# Side-chain replacements in a minibinder against a Yx(FWY)xxD-motif lipoprotein

The target was a lipoprotein with a Yx(FWY)xxD motif from Pseudomonadota.

Target sequence: MRLQTLTCLSLLMMVAGSAVADSTNPPATLQFRETKLGKVLATRDQMTLYVFADDQPGRTMCYKDCLEHWEPYHAEANDQGFKHFSLLWRADETLQWAYKGQPLYTYKGDTRPGEVNGYKVDPKWSPARPLDPKKN

Starting binder sequence: SEERARALAAKLRREIRRNRGRPGIRRALQPLFNELQAMASRDFSLERLERLEREVERVLASA

A model of the two together, with the target as the first chain:
Amino acid sequence: MRLQTLTCLSLLMMVAGSAVADSTNPPATLQFRETKLGKVLATRDQMTLYVFADDQPGRTMCYKDCLEHWEPYHAEANDQGFKHFSLLWRADETLQWAYKGQPLYTYKGDTRPGEVNGYKVDPKWSPARPLDPKKN
Amino acid sequence: SEERARALAAKLRREIRRNRGRPGIRRALQPLFNELQAMASRDFSLERLERLEREVERVLASA
């Protein structure tokens, strides 16, 4: 094997070890998507994800009646936290995705990819946006 | 010590799975996992991590 082959492997290993796009590299089951409200976090099926202003770090305030309109974005058994993406256990024994400590939800009134109808319903709900250190 | 926090999270996740039929243990471990995840994504503190490590061991020892 030539040195150039080892160099290519070394570069790939270095890049893989860096996990390069810190705040812009979501897990495979999440993605950023452009919408009429700007760039938002979305499910794999491109449904807009939202955060609830009353949620606390590691604790959801959306339970019972809230769940009639908002669906927690559940993590799968093998999902792992990554950078600003984390997991929390809900009281019903399910795992939920969180972004920068805020639990993520879909809105049941969104029926098509790219819709952002959850924002209009209640000002405490906002689309989950890429994190800006000082701004949203 | 991000590595310690990730190790504790993995341990908590394994123990929560292992205790599927023991809701009392799971209810004690799940908030610890949630606190750990919230701390790692916002404000890390070695003191809080060490407290969580001790609390996890206490729960498991009482199992």

All structures and binding effects described here were inferred by computation rather than observed in experiments.

## 1. Arg13Ala

Arg13, in the binder's first helix, hydrogen-bonded to the backbone of target Ala77 and Asp79. After Arg13Ala, the binder was predicted to bind about as before, and the starting design remained the current lead. Alanine made no steady contact, while binder Arg27 gained a salt bridge with target Glu93. The arginine's hydrogen bonds were apparently dispensable, or were offset by that bridge.

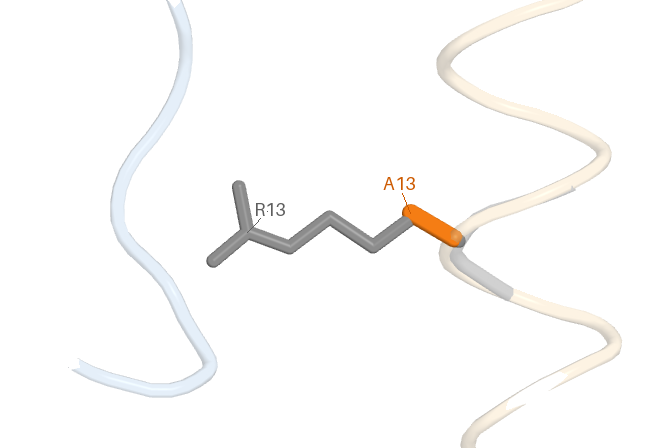
Arg13Ala, with the old side chain in gray superimposed on the variant's pose and the new one in orange; target residues, blue in these close-ups, are too distant to appear. Dashes in these pictures mark polar contacts in a single prediction; the text follows the consensus of the predictions, so the two can differ.

## 2. Arg13Gln

The same arginine, with its bonds to the target backbone, was next replaced by glutamine. Predicted affinity improved, and the variant became the current lead. Gln13 retained the hydrogen bond to target Asp79. A shorter, neutral side chain may have supplied this bond at less cost in flexibility than arginine, whereas alanine could not supply it at all.

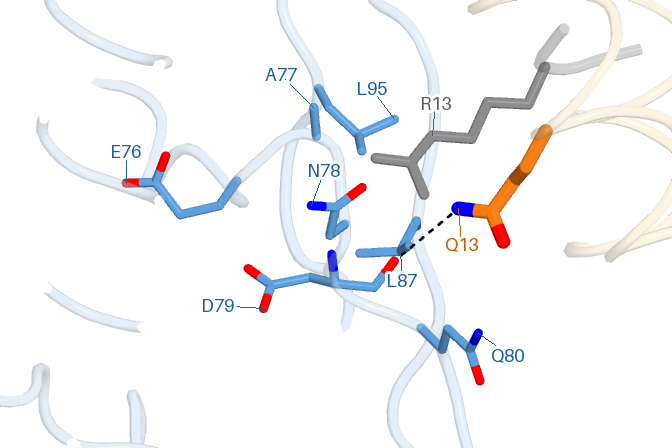
Arg13Gln among target residues Glu76 to Gln80, Leu87 and Leu95.

## 3. Arg26Glu

Arg26, in the binder's second helix, formed a salt bridge with target Glu93. The computed effect of Arg26Glu on binding was strongly negative, and the replacement was discarded. No reliable pose emerged. Reversing the charge probably turned an attraction into repulsion between two carboxylates.

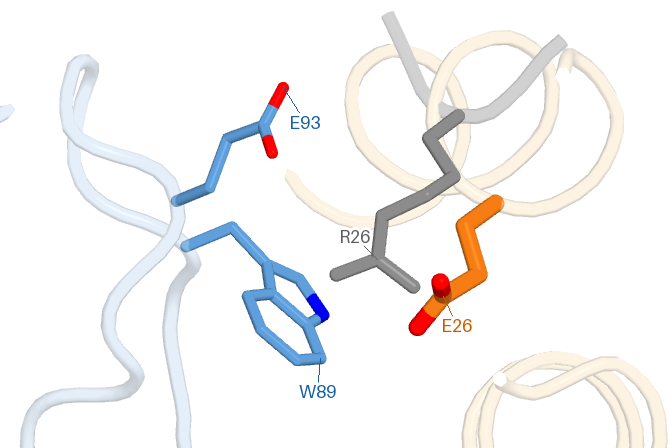
Arg26Glu with target Trp89 and Glu93.

## 4. Phe33Tyr + Asn34Asp

In the second helix, binder Phe33 lay against target Leu87 and Trp89. Its neighbor Asn34 touched target Gly58, Leu88 and Trp89 and hydrogen-bonded to the Trp89 backbone. After Phe33Tyr + Asn34Asp, the binder was expected to bind far more loosely, so both were dropped. The complex could not be modelled with confidence. Either an added hydroxyl in a hydrophobic contact or a charged aspartate lacking the amide donor could have been responsible.

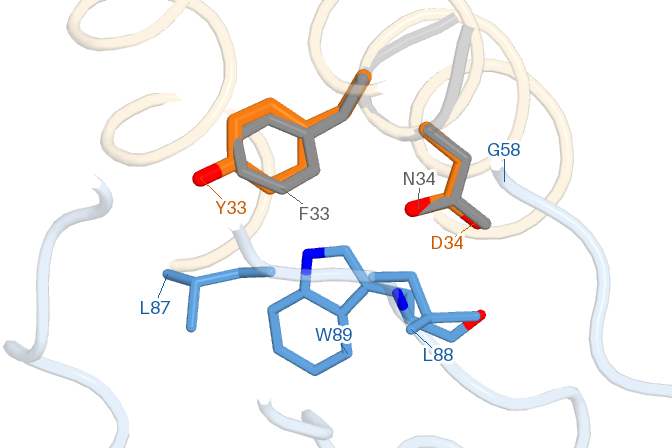
Phe33Tyr + Asn34Asp, overlaid on the earlier pose, with target Gly58, Leu87, Leu88 and Trp89.

## 5. Gln13Pro

Proline replaced binder Gln13, which bonded to the backbone of target Asp79. Predicted affinity fell far below that of the current lead, and glutamine stayed. The variant had no dependable pose. Since alanine had been tolerated here, distortion of the first helix by proline was a likelier cause than the missing bond.

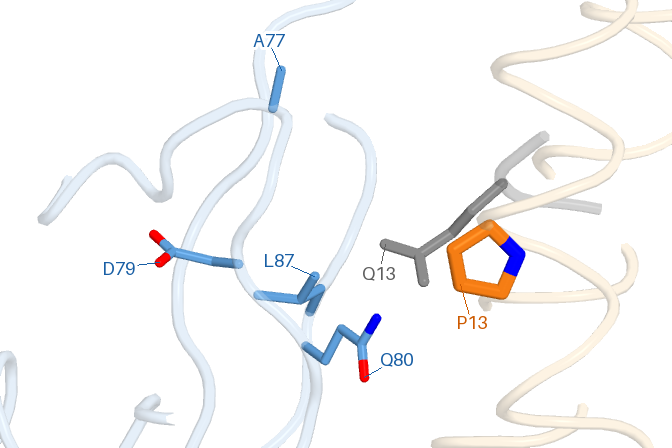
Gln13Pro near target Ala77, Asp79, Gln80 and Leu87.

## 6. Ala38Pro

Ala38, in the binder's second helix, rested against Pro57 in a target loop. The modelled effect of Ala38Pro on binding was negative, and it was not retained. Pro38 only grazed target Ser86 and Gly101. Binder Gln37 gained contact with target Leu88, but binder Gln30 lost its hydrogen bond to target Glu93. Proline, which lacks a backbone NH, may have bent the helix and shifted its contacts.

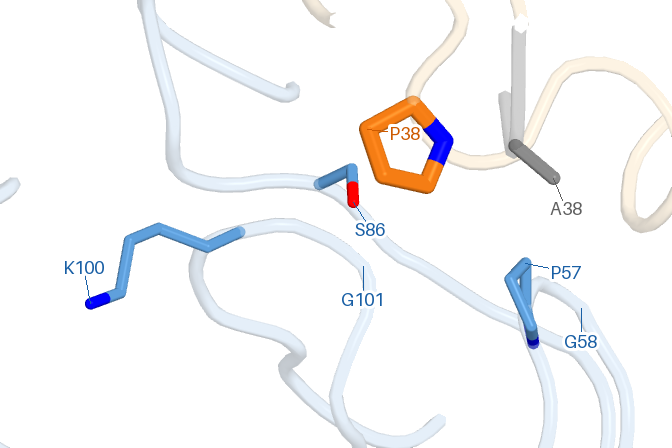
Ala38Pro with target Pro57, Gly58, Ser86, Lys100 and Gly101.

## 7. Phe33Leu

This trial changed only binder Phe33, whose ring met target Leu87 and Trp89. After Phe33Leu, the binder was predicted to bind much more weakly, and phenylalanine was kept. No credible pose was found. Hydrophobicity alone seemed insufficient, perhaps because leucine could not cover these strand residues as a broad, flat ring did.

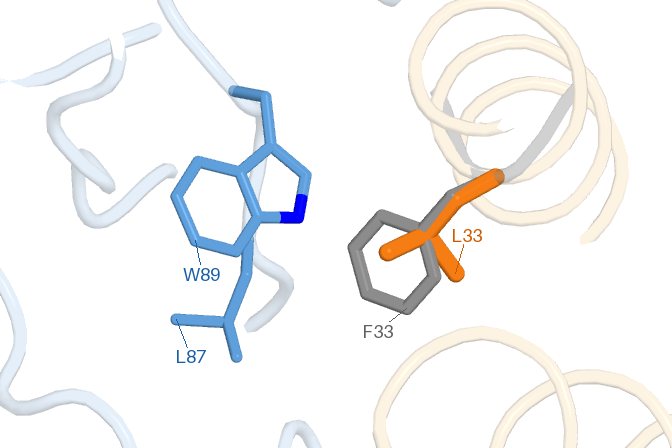
Phe33Leu, overlaid on the earlier pose, with target Leu87 and Trp89.

## 8. Ile16Val + Phe33Leu

Binder Ile16 reached target Trp89 from the first helix, while binder Phe33 contacted Leu87 and Trp89 from the second. With Ile16Val + Phe33Leu, predicted affinity was greatly diminished, and the current lead stood. The binder's placement was again uncertain. Phe33Leu alone had done as much, so the trial revealed little about valine except that it offered no rescue.

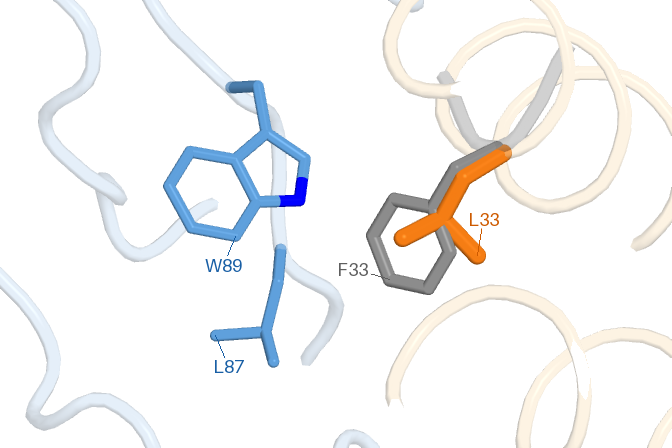
Phe33Leu from Ile16Val + Phe33Leu, overlaid on the earlier pose, with target Leu87 and Trp89.

## 9. Gln13Phe

Phenylalanine took the place of binder Gln13, the partner of the target Asp79 backbone. The predicted effect on binding was negative, and the replacement was set aside. Phe13 contacted target Leu87, Trp89 and Leu95, but binder Gln37 lost its hydrogen bond to the Leu87 backbone. The added hydrophobic contact apparently did not repay the polar bonds lost at both positions.

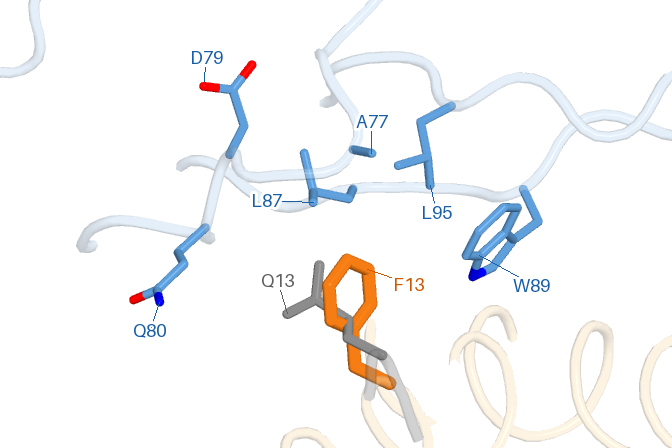
Gln13Phe with target Ala77, Asp79, Gln80, Leu87, Trp89 and Leu95.

## 10. Gln13Ser + Asn34Ile

Binder Gln13 bonded to the backbone of target Asp79, and binder Asn34 to that of Trp89, beside Gly58 and Leu88. After Gln13Ser + Asn34Ile, the binder was expected to bind far more loosely, and neither was carried forward. No trustworthy pose resulted. Because position 13 had accepted a small residue, the branched, nonpolar Ile34 was the stronger suspect, although it was not tested alone.

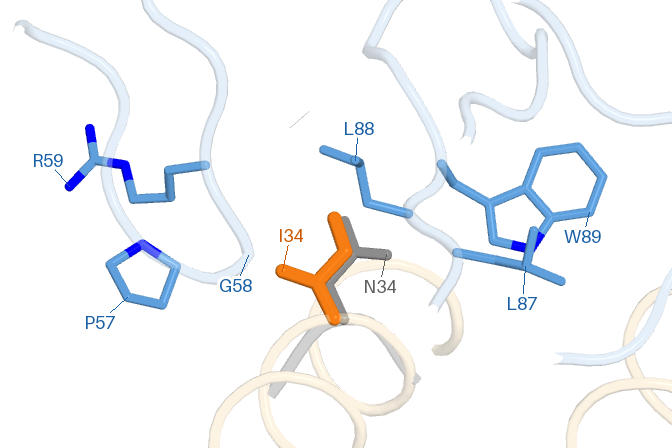
Asn34Ile from Gln13Ser + Asn34Ile, overlaid on the earlier pose, with target Pro57 to Arg59 and Leu87 to Trp89.

## 11. Arg17Ala

Arg17, in the binder's first helix, lightly brushed target Ala77 and Asn78. With Arg17Ala, predicted affinity stayed near that of the current lead, which was left unchanged. Alanine made no lasting contact, suggesting that this peripheral arginine had contributed little.

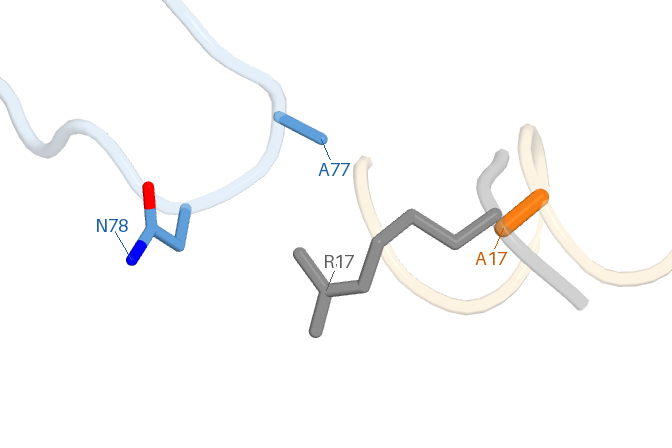
Arg17Ala with target Ala77 and Asn78.

## 12. Gln37Thr + Ser41Thr

In the second helix, binder Gln37 touched target Ser86 and bonded to the Leu87 backbone, whereas binder Ser41 had no steady partner. The computed effect of Gln37Thr + Ser41Thr on binding was positive, and the pair entered the current lead. Thr37 preserved the backbone bond, and Thr41 reached target Gly101. Binder Arg27 also gained a salt bridge with target Glu93, and binder Arg42 a contact with target Pro57. The compact threonines may have seated the helix more closely, but their contributions could not be separated.

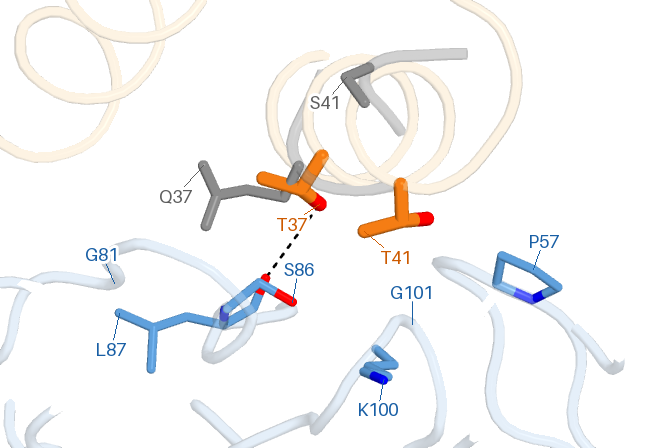
Gln37Thr + Ser41Thr with target Pro57, Gly81, Ser86, Leu87, Lys100 and Gly101.

## 13. Gln30Met + Ala38Tyr

Binder Gln30 lay against target Trp89 and hydrogen-bonded to Glu93, while binder Ala38 touched target Pro57. After Gln30Met + Ala38Tyr, the binder was predicted to bind more tightly, and the variant became the current lead. Met30 contacted Trp89 and Glu93, and Tyr38 spanned Pro57 and Gly101.

Binder Gln13 exchanged its bond to target Asp79 for a hydrogen bond and close contact with Trp89, and binder Phe33 gained target Leu88. The Arg27 and Arg42 contacts acquired in trial 12 disappeared. Fuller coverage of the tryptophan and the loops plausibly outweighed these losses, though neither replacement could be credited alone.

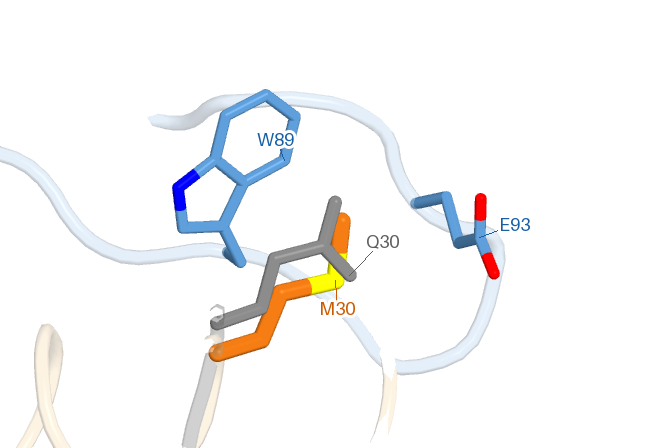
Gln30Met from Gln30Met + Ala38Tyr, with target Trp89 and Glu93.

## 14. Arg17Asn + Asn34Lys

By this stage, binder Arg17 bonded to the backbone of target Ala77. Binder Asn34 bonded to the backbones of target Gly58 and Trp89 and touched Leu88. With Arg17Asn + Asn34Lys, predicted affinity dropped sharply, and both were rejected. The binder adopted a different pose, with Asn17 bonded to target Trp89 and Lys34 against target Ala91. Lysine was probably too long for the asparagine's site, although the accompanying replacement left the cause uncertain.

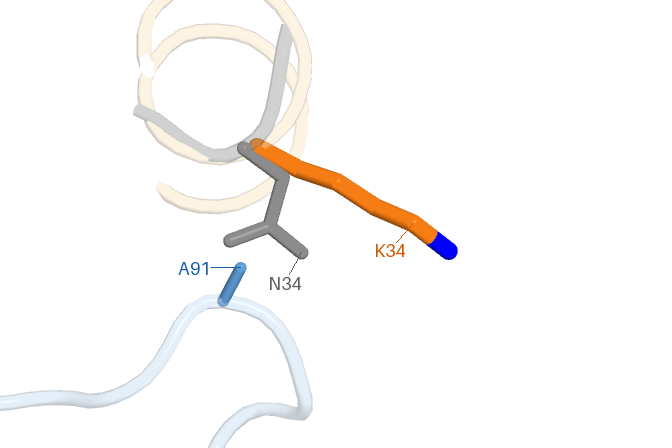
Asn34Lys from Arg17Asn + Asn34Lys beside target Ala91, with the earlier binder superimposed on the variant's pose.

## 15. Met30Ile + Asn34Tyr

Binder Met30 covered target Trp89 and Glu93, and binder Asn34 bridged the Gly58 and Trp89 backbones. The modelled effect of Met30Ile + Asn34Tyr on binding was strongly negative, so the current lead was retained. The prediction settled on no convincing pose. Tyrosine may have crowded a site suited to a small amide, and isoleucine may have lacked methionine's reach.

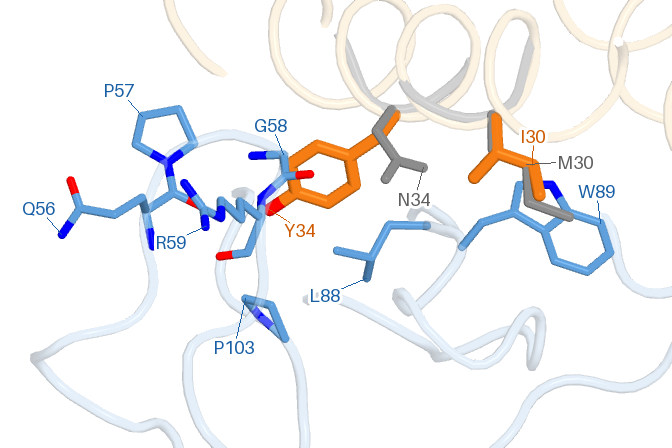
Met30Ile + Asn34Tyr, overlaid on the earlier pose, with target Gln56 to Arg59, Leu88, Trp89 and Pro103.

## 16. Lys11Arg

Lys11, in the binder's first helix, had no stable contact with the target. After Lys11Arg, the binder was expected to bind much as before, and lysine was kept. Arginine also found no partner, as might be anticipated for an exchange that conserved charge outside the interface.

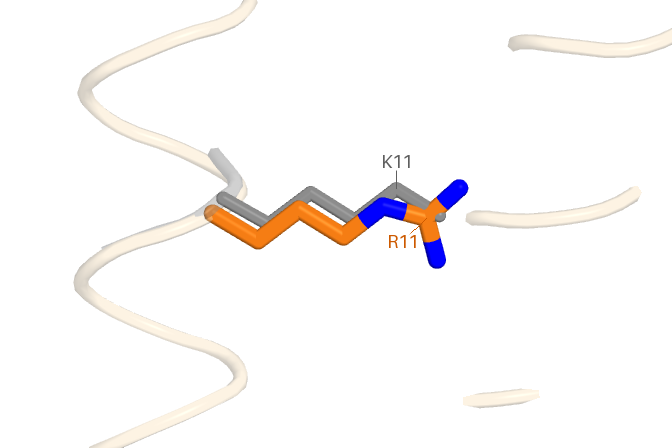
Lys11Arg, with no target residue near enough to be drawn.

## 17. Pro31Glu

Pro31, in the binder's second helix, made no persistent contact with the target. With Pro31Glu, predicted affinity improved over the current lead, and the replacement was adopted. Glu31 had no steady partner either, and binder Arg17 lost its bond to target Ala77, so the contacts did not explain the gain. Removing proline may have stabilized the helix carrying most of the interface.

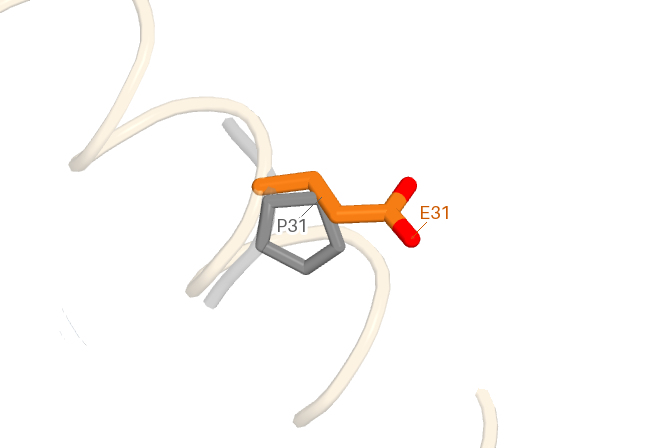
Pro31Glu, with no target residue within drawing distance.

## The resulting design and what the predictions favor

The best design carried Arg13Gln + Gln30Met + Pro31Glu + Gln37Thr + Ala38Tyr + Ser41Thr. Its interface was modelled with confidence, and its predicted binding was far better than that of the starting design.

Final binder sequence: SEERARALAAKLQREIRRNRGRPGIRRALMELFNELTYMATRDFSLERLERLEREVERVLASA

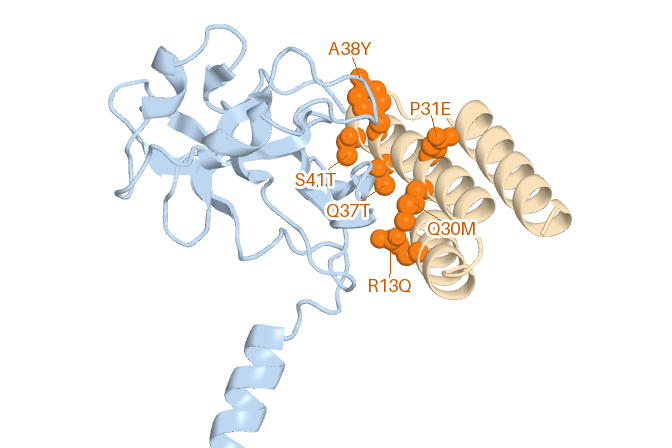
The final complex, with the target in pale blue, the binder in pale orange and side chains that differ from the start as orange spheres.

The predictions favored a binder built around the target strand from Leu87 to Trp89. Binder Gln13, Ile16, Met30 and Phe33 surrounded the tryptophan, with an aromatic ring preferred to leucine at 33 and a neutral amide faring best at 13. Binder Asn34 and Thr37 supplied compact polar groups that bonded to the target backbone, the former at Gly58 and Trp89 and the latter at Leu87. On one flank, target Glu93 favored a positive partner at binder position 26. On the other, the ring of binder Tyr38 covered target Pro57 and Gly101, and binder Arg42 bonded to the Lys100 backbone. Support for Met30, Thr37 and Tyr38 came only from paired replacements.

The predictions disfavored an acidic residue at binder position 26, leucine at 33, phenylalanine at 13, and proline at the helical positions 13, 31 and 38. Every variant that replaced Asn34 also fared far worse, which argued for keeping it, although each carried a second replacement.